User: The target is an HTH cro/C1-type domain-containing protein from Lactobacillales: MYRRLRDLREDHDLTQKQIAKILSFTNSAYAKIERGEHTLTADVLVTLSNFYDVSTDYLLELTDFPDKIRFRK

The starting binder is a nanobody: QVQLVETGGGLVQPGGSLRLSCTASGFDFEVYLMNWVRQAPGKGLEWLSGILPFTGRTYYVDSVKGRFTISRDNAKNTLYLQMNSLQPDDTAVYFCARGSIGFPRDIDAMDYWGQGTQVTVSS

Structure prediction before any mutation:
């Protein structure tokens, strides 16, 4: 289960349907991703990382630090 | 039949202002990252600015930060670019383009474009 995906979505006052539309998924397909029942692909990670402006490591719950690593501006 | 139509271009003096509009039809405007891109005479395409769906987070190339403001009105399916402190180097055809959140500034990832509107900054 990717609780952090749900928490980020709810913090932005967004529904699963709205995120599914951004990703070109059905509502049920995105809901399965949040529950950890379906694979979180690289395309989805990059899109959500850019959308929420957090690192992919943060989305994957590998760190509690949300900031992206930046090597240049 | 996705359509993007830019309006609001014209001739303006250095230091002047213009507001560009881009009206969208044929797709669900509110869920897309939208961009402004320009092409100066004899030059390539230059990404200028983008705005995310829902959150409205904005992005700018450094050369227009503080002078240009992107905004959107989802109820009117319209994207805007307010351009202030215009200089001759801003002379270009300005396009709106539908973008990709995965590759937000990548011109090759923009799948639908308007026909453009001419902006000329000249004394």
């Amino acid at each position: 289960m990717y609780r952090r995906l749900r928490d980020l979505r709810e913090d932005h006052d967004l529904t699963q349907k709205q995120i599914a539309k951004i990703l070109s998924f059905t509502n049920s397909a995105y809901a399965k991703i949040e529950r950890g029942e379906h694979t979180l692909t690289a395309d989805v990670l990059v899109t959500l990382s850019n959308f929420y402006d957090v690192s992919t490591d943060y989305l994957l719950e590998l760190t509690d630090f949300p900031d992206k690593i930046r090597f240049r501006k | 039949q996705v359509q993007l139509v830019e309006t609001g271009g014209g001739l303006v003096q250095p230091g002047g202002s213009l507001r560009l509009s881009c009206t969208a039809s044929g797709f669900d405007f509110e869920v897309y990252l939208m961009n402004w891109v320009r092409q100066a005479p004899g030059k390539g395409l230059e990404w200028l600015s983008g705005i995310l769906p829902f959150t409205g987070r904005t992005y700018y190339v450094d050369s227009v930060k503080g002078r240009f403001t992107i905004s959107r009105d989802n109820a009117k399916n319209t994207l805007y670019l307010q351009m202030n402190s215009l200089q001759p180097d801003d002379t270009a055809v300005y396009f709106c383009a539908r973008g990709s959140i995965g590759f937000p500034r990548d011109i090759d990832a923009m799948d639908y474009w308007g026909q453009g509107t001419q902006v000329t900054v000249s004394s």

How does it sit on the target?

Reply: The structures and outcomes described here are model-based predictions, untested by experiment. Numbering is sequential along each chain.

In the binder's CDR2, Leu52, Phe54 and Thr55 gather around target Phe51, while Arg57 pairs with target Asp53. In CDR3, Ile101 also meets Phe51, and the backbones of Ile101 and Gly102 hydrogen-bond to target Asn50. Val31 of CDR1 rests against target Lys21.

User: With that as the parent sequence, what does the binder change Pro53Ile do?

Reply: Pro53 in CDR2 only grazes target Phe51. The change is predicted to weaken binding greatly, and no reliable binding pose emerges. With so little direct contact, proline probably matters for the shape of the loop.

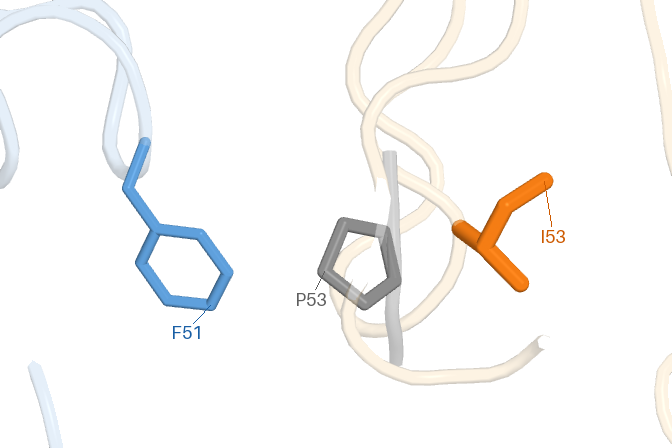
Pro53Ile beside target Phe51, with the old side chain gray, the new one orange and target residues blue. Only one of the repeated predictions is pictured each time, with dashes for its possible hydrogen bonds; some don't hold up in repeat predictions, and the text doesn't count them.

User: What about Arg57His+Pro104Ser?

Reply: Arg57 lies against target Asp53 in a salt bridge, though close to the like-charged target Arg70. Pro104 in CDR3 brushes target Asn50. The variant scores far below the parent sequence and cannot be placed with confidence. Either change, or both, could be responsible.

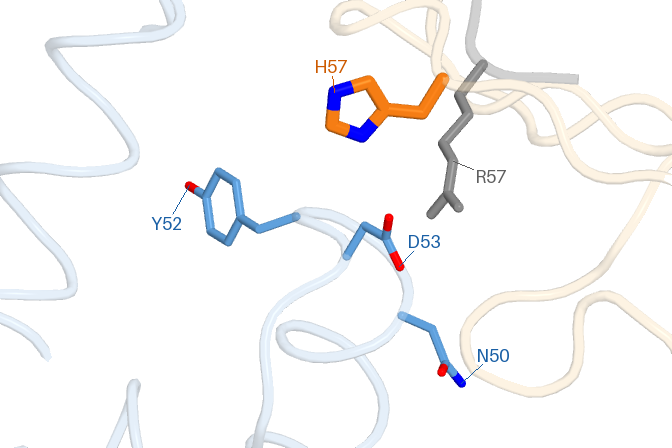
Arg57His with target Asn50, Tyr52 and Asp53.

User: And Ile101Gln?

Reply: Ile101 nestles against Thr47, Asn50 and Phe51, all in a helical part of the target. The predicted loss is large, with no convincing pose. A polar amide is probably a poor substitute for a branched hydrocarbon beside that aromatic ring.

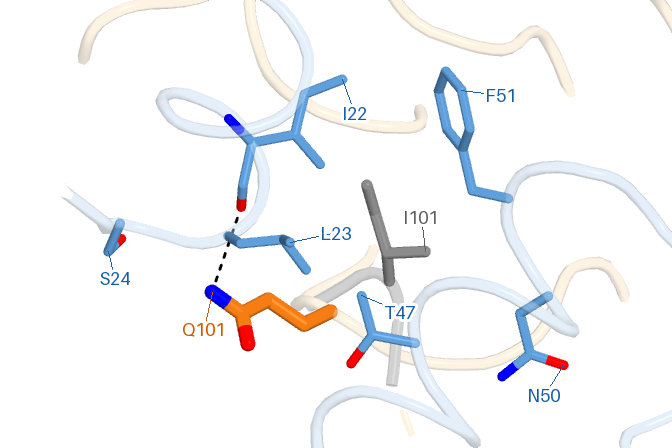
Ile101Gln among target residues including Ile22, Thr47, Asn50 and Phe51.

User: How does Arg57Tyr fare?

Reply: This replaces the arginine paired with target Asp53, and it is predicted to weaken binding sharply. The binder's position becomes uncertain, so contacts cannot explain the result. A bulky, rigid ring may fit badly here.

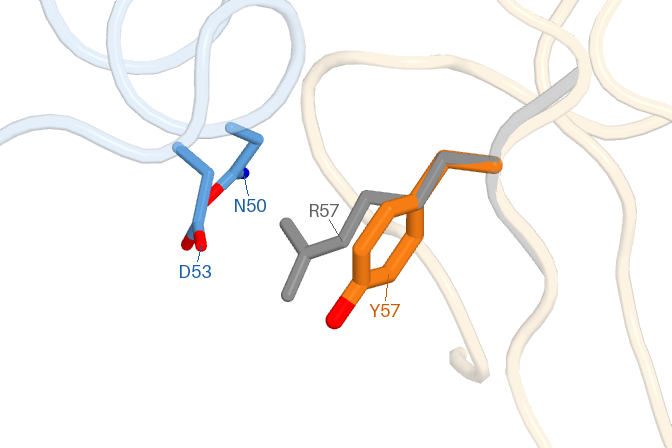
Arg57Tyr laid onto the parent's pose, near target Asn50 and Asp53.

User: What happens with Pro53Met+Ile101Leu?

Reply: Pro53 skims target Phe51, and Ile101 contacts target Thr47, Asn50 and Phe51. The pair scores far below the parent sequence, without a dependable pose. Methionine could loosen CDR2 and leucine's different branching could spoil the fit, but their effects cannot be separated.

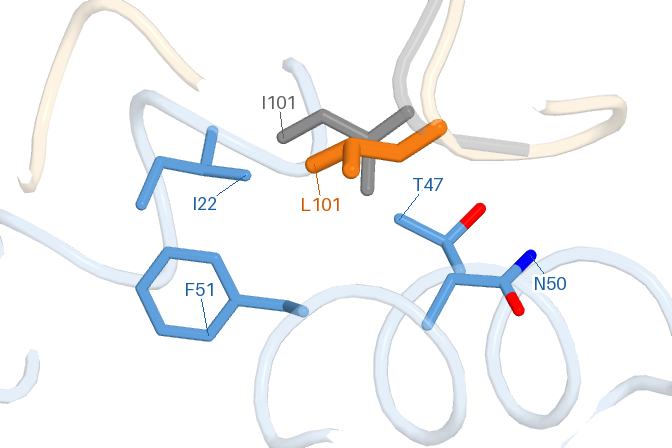
Ile101Leu with target Ile22, Thr47, Asn50 and Phe51.

User: What does Phe54Lys do?

Reply: The Phe54 ring sits among target Leu14, Gln18, Ile22 and Phe51. The modelled interface deteriorates severely, leaving no trustworthy arrangement. Bringing a charged amine into this mostly hydrophobic patch is likely to be costly.

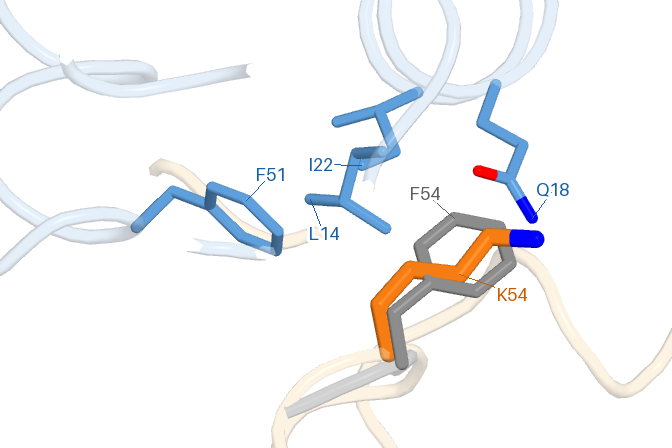
Phe54Lys overlaid on the parent's pose, with target Leu14, Gln18, Ile22 and Phe51.

User: And Phe54Val?

Reply: Here the ring filling that same patch gives way to a small hydrophobic side chain. The result is a large predicted loss, again with no clear pose. Hydrophobicity alone seems insufficient, and the patch probably needs the ring's reach and flat surface.

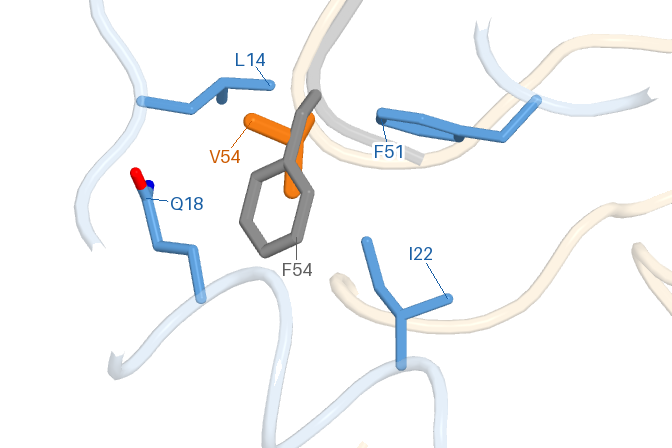
Phe54Val with target Leu14, Gln18, Ile22 and Phe51.

User: What about Asp28Ile, in CDR1?

Reply: Asp28 makes only glancing contact with target Lys21. The variant scores below the parent sequence, and its placement is unreliable. The acid may offer a useful attraction to the lysine that isoleucine cannot supply.

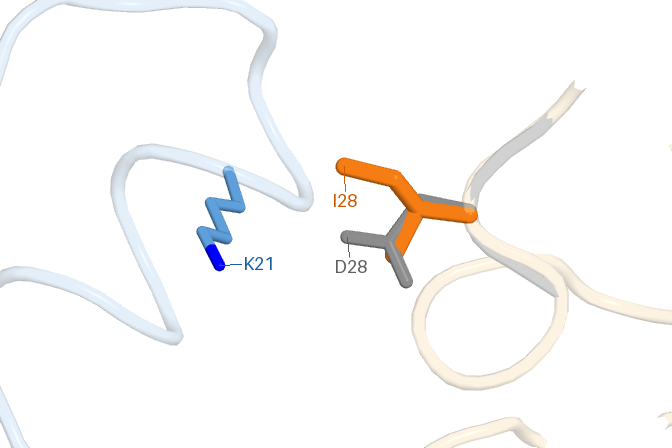
Asp28Ile laid onto the parent's pose, beside target Lys21.

User: How does Ile101Phe compare?

Reply: It swaps the isoleucine lying against target Thr47, Asn50 and Phe51 for an aromatic residue. Binding is predicted to weaken greatly, and no pose is well supported. The ring may be too large or the wrong shape for this space.

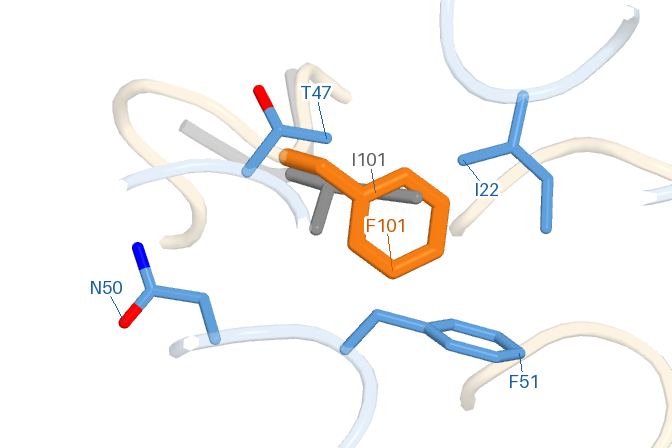
Ile101Phe with target Ile22, Thr47, Asn50 and Phe51.

User: And Pro53Leu?

Reply: This removes the proline at the edge of target Phe51. The predicted loss is large, with no settled pose. As with isoleucine, a bigger hydrophobic side chain apparently cannot replace the way proline's ring restrains the backbone.

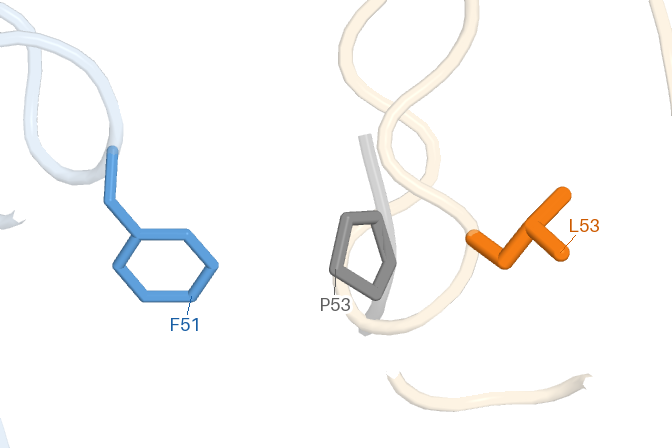
Pro53Leu overlaid on the parent's pose, next to target Phe51.

User: What comes of Pro53Glu+Arg57Lys?

Reply: Binder Pro53 lightly touches target Phe51, and binder Arg57 pairs with target Asp53. The modelled interface deteriorates badly, and the complex is poorly defined. Lysine keeps the positive charge, and the other proline replacements cast suspicion on the glutamate, but neither change is isolated.

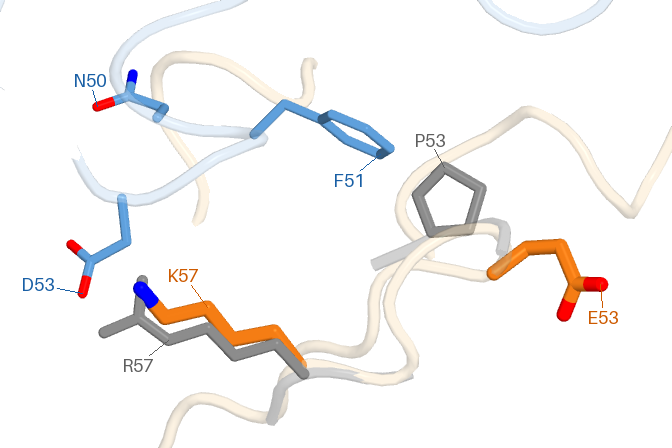
Pro53Glu+Arg57Lys laid onto the parent's pose, with target Asn50, Phe51 and Asp53.

User: What about Arg57Asn?

Reply: A short, neutral amide replaces the partner of target Asp53. The variant scores about level with the parent sequence, which is retained. Asn57 has no consistent target contact, and binder Thr55 loses touch with target His12. The salt bridge therefore looks dispensable, perhaps because repulsion from target Arg70 offsets it. Tyrosine's predicted loss thus probably reflects its own bulk more than the missing charge.

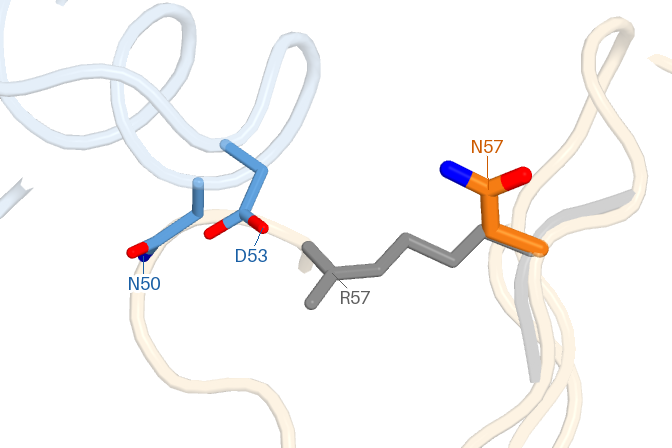
Arg57Asn near target Asn50 and Asp53.

User: What does Val31Pro do?

Reply: Val31 leans on target Lys21. The change is predicted to strengthen binding, and this variant becomes the parent sequence. Pro31 keeps the Lys21 contact and also reaches target Ile22. Its compact ring probably covers more of the helix's nonpolar surface, and may also steady CDR1.

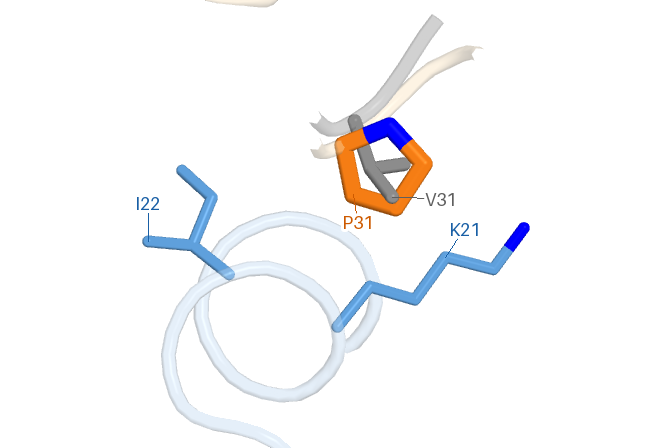
Val31Pro with target Lys21 and Ile22.

User: And Leu52Asp on that background?

Reply: Leu52 presses against target Phe51. The variant scores far below the new parent sequence and yields no credible pose. Aspartate likely removes hydrophobic contact while putting a charge where water has limited access.

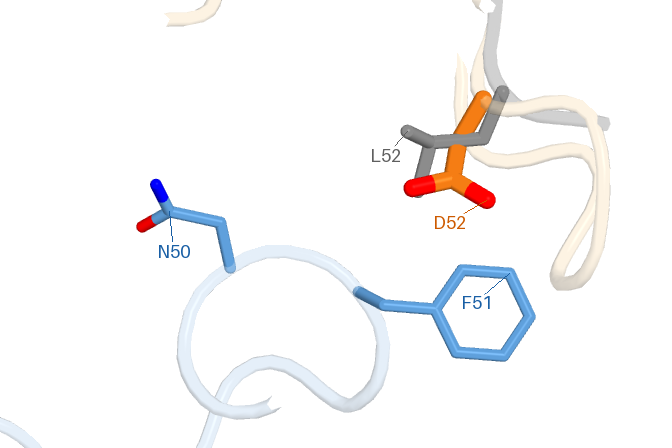
Leu52Asp overlaid on the parent's pose, with target Asn50 and Phe51.

User: How about Thr55Ile?

Reply: Thr55 touches target His12 and Phe51. The modelled interface improves, so the change joins Val31Pro in the parent sequence. Ile55 meets the same residues, while binder Arg57 no longer lies against target Asp53. Isoleucine keeps threonine's branching but trades its hydroxyl for hydrocarbon, which plausibly suits the neighboring rings better.

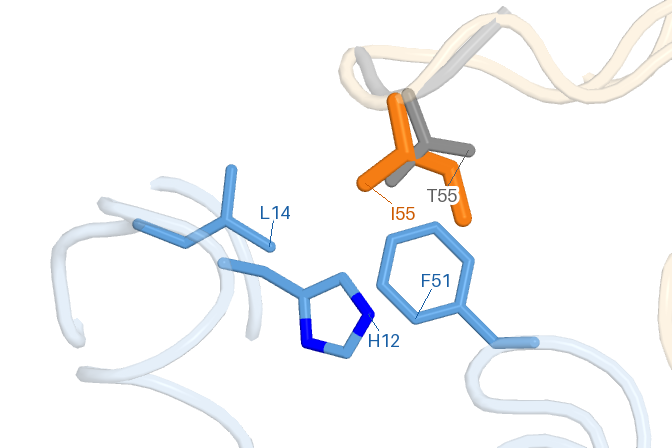
Thr55Ile with target His12, Leu14 and Phe51.

User: What happens with Gly102Leu+Phe103Asn?

Reply: Gly102 hydrogen-bonds through its backbone to target Asn50, which Phe103 scarcely reaches. The pair brings a predicted gain, and both changes enter the parent sequence. Leu102 preserves the hydrogen bond and adds side-chain contact with target Asp43 and Val46, whereas Asn103 has no lasting target contact. The added packing is a plausible cause, though the changes are not assessed separately.

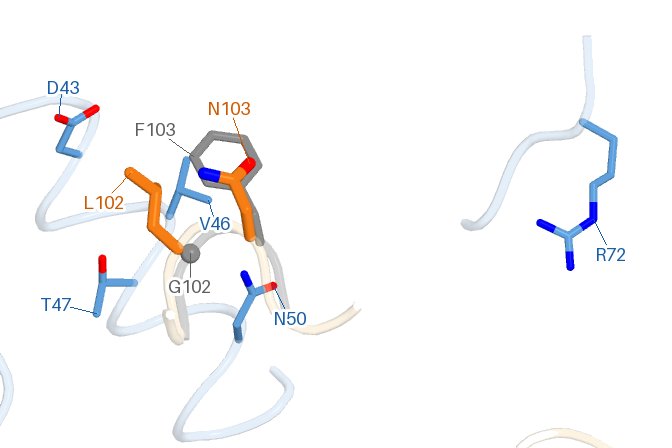
Gly102Leu+Phe103Asn with target Asp43, Val46, Thr47, Asn50 and Arg72.

User: What about Ile101Glu?

Reply: Ile101 still sits against target Thr47, Asn50 and Phe51. The change is predicted to weaken binding greatly. Glu101 keeps only the backbone hydrogen bond to Asn50. Binder Leu102 loses its own bond to Asn50 and shifts from target Asp43 and Val46 to Ile22 and Thr47, while binder Ile55 picks up target Leu14. The charged side chain appears unable to occupy isoleucine's place, so the loop rearranges.

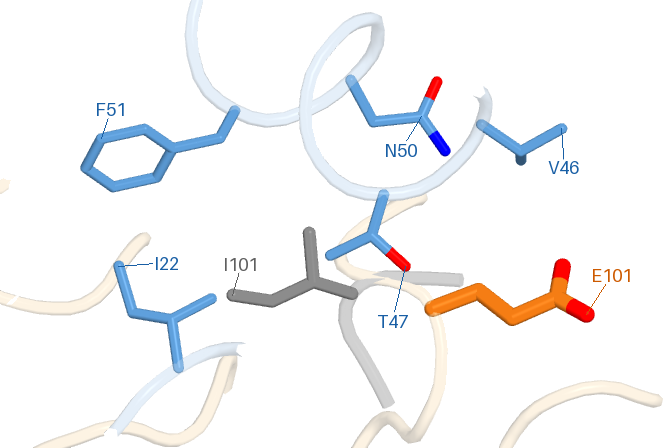
Ile101Glu with target Ile22, Val46, Thr47, Asn50 and Phe51.

User: And Leu102Asp?

Reply: Leu102 lies against target Asp43 and Val46, with its backbone bonded to target Asn50. The variant scores far below the parent sequence. Asp102 retains that bond and adds a hydrogen bond to target Thr47, but leucine's packing is gone. The new bond probably cannot repay that loss, and target Asp43 may repel the acid.

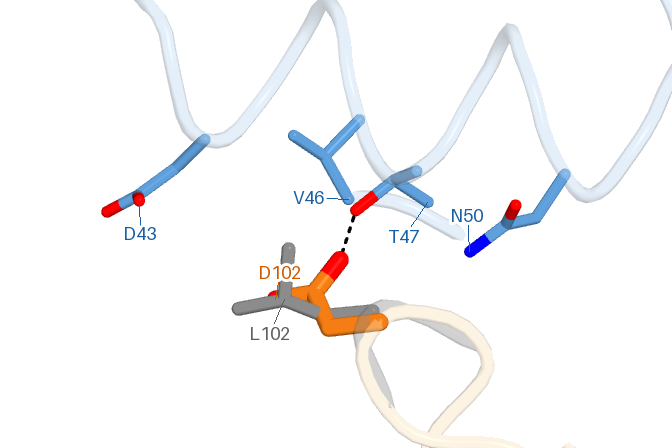
Leu102Asp with target Asp43, Val46, Thr47 and Asn50.

User: Which design comes out best overall?

Reply: It carries Val31Pro+Thr55Ile+Gly102Leu+Phe103Asn: QVQLVETGGGLVQPGGSLRLSCTASGFDFEPYLMNWVRQAPGKGLEWLSGILPFIGRTYYVDSVKGRFTISRDNAKNTLYLQMNSLQPDDTAVYFCARGSILNPRDIDAMDYWGQGTQVTVSS

It scores far above the starting design, and its interface is predicted with moderate confidence. In this model, binder Asp28 and Glu30 form salt bridges with target Lys21, and binder Pro53 touches target Ile22. Phe54 contacts target Leu14, Gln18 and Ile22, while Arg57 hydrogen-bonds to the backbone of target Phe51.

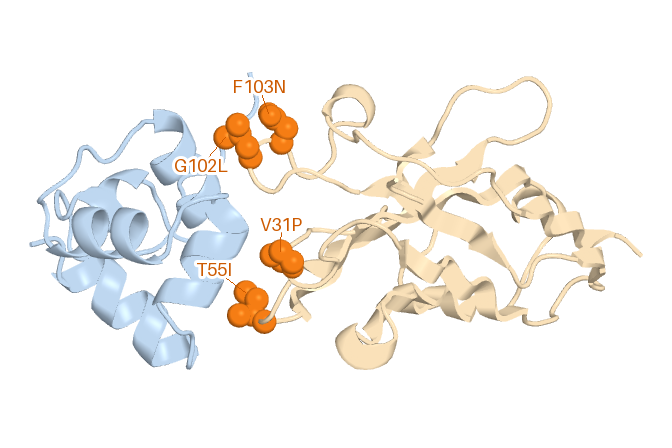
The final complex, with the target pale blue, the binder pale orange and side chains that differ from the start as orange spheres.

User: So what does this target want from a binder?

Reply: The predictions favor closely fitted hydrophobic side chains around target Phe51 and Ile22: leucine at binder position 52, an aromatic ring at 54, isoleucine at 55 and 101, and proline at 31 and 53. They also favor backbone hydrogen bonds from binder positions 101 and 102 to target Asn50, with Leu102, alongside Asn103, extending the interface toward target Val46. At the rim, an acid at binder position 28 appears to suit target Lys21, and position 57 accepts arginine or asparagine.

The predictions argue against burying charge, whether an acid at binder position 52, 101 or 102 or lysine at 54. They also disfavor replacing Pro53, shrinking Phe54, and placing tyrosine at 57 or glutamine or phenylalanine at 101. Added hydrophobic surface is expected to help binding only where its shape fits.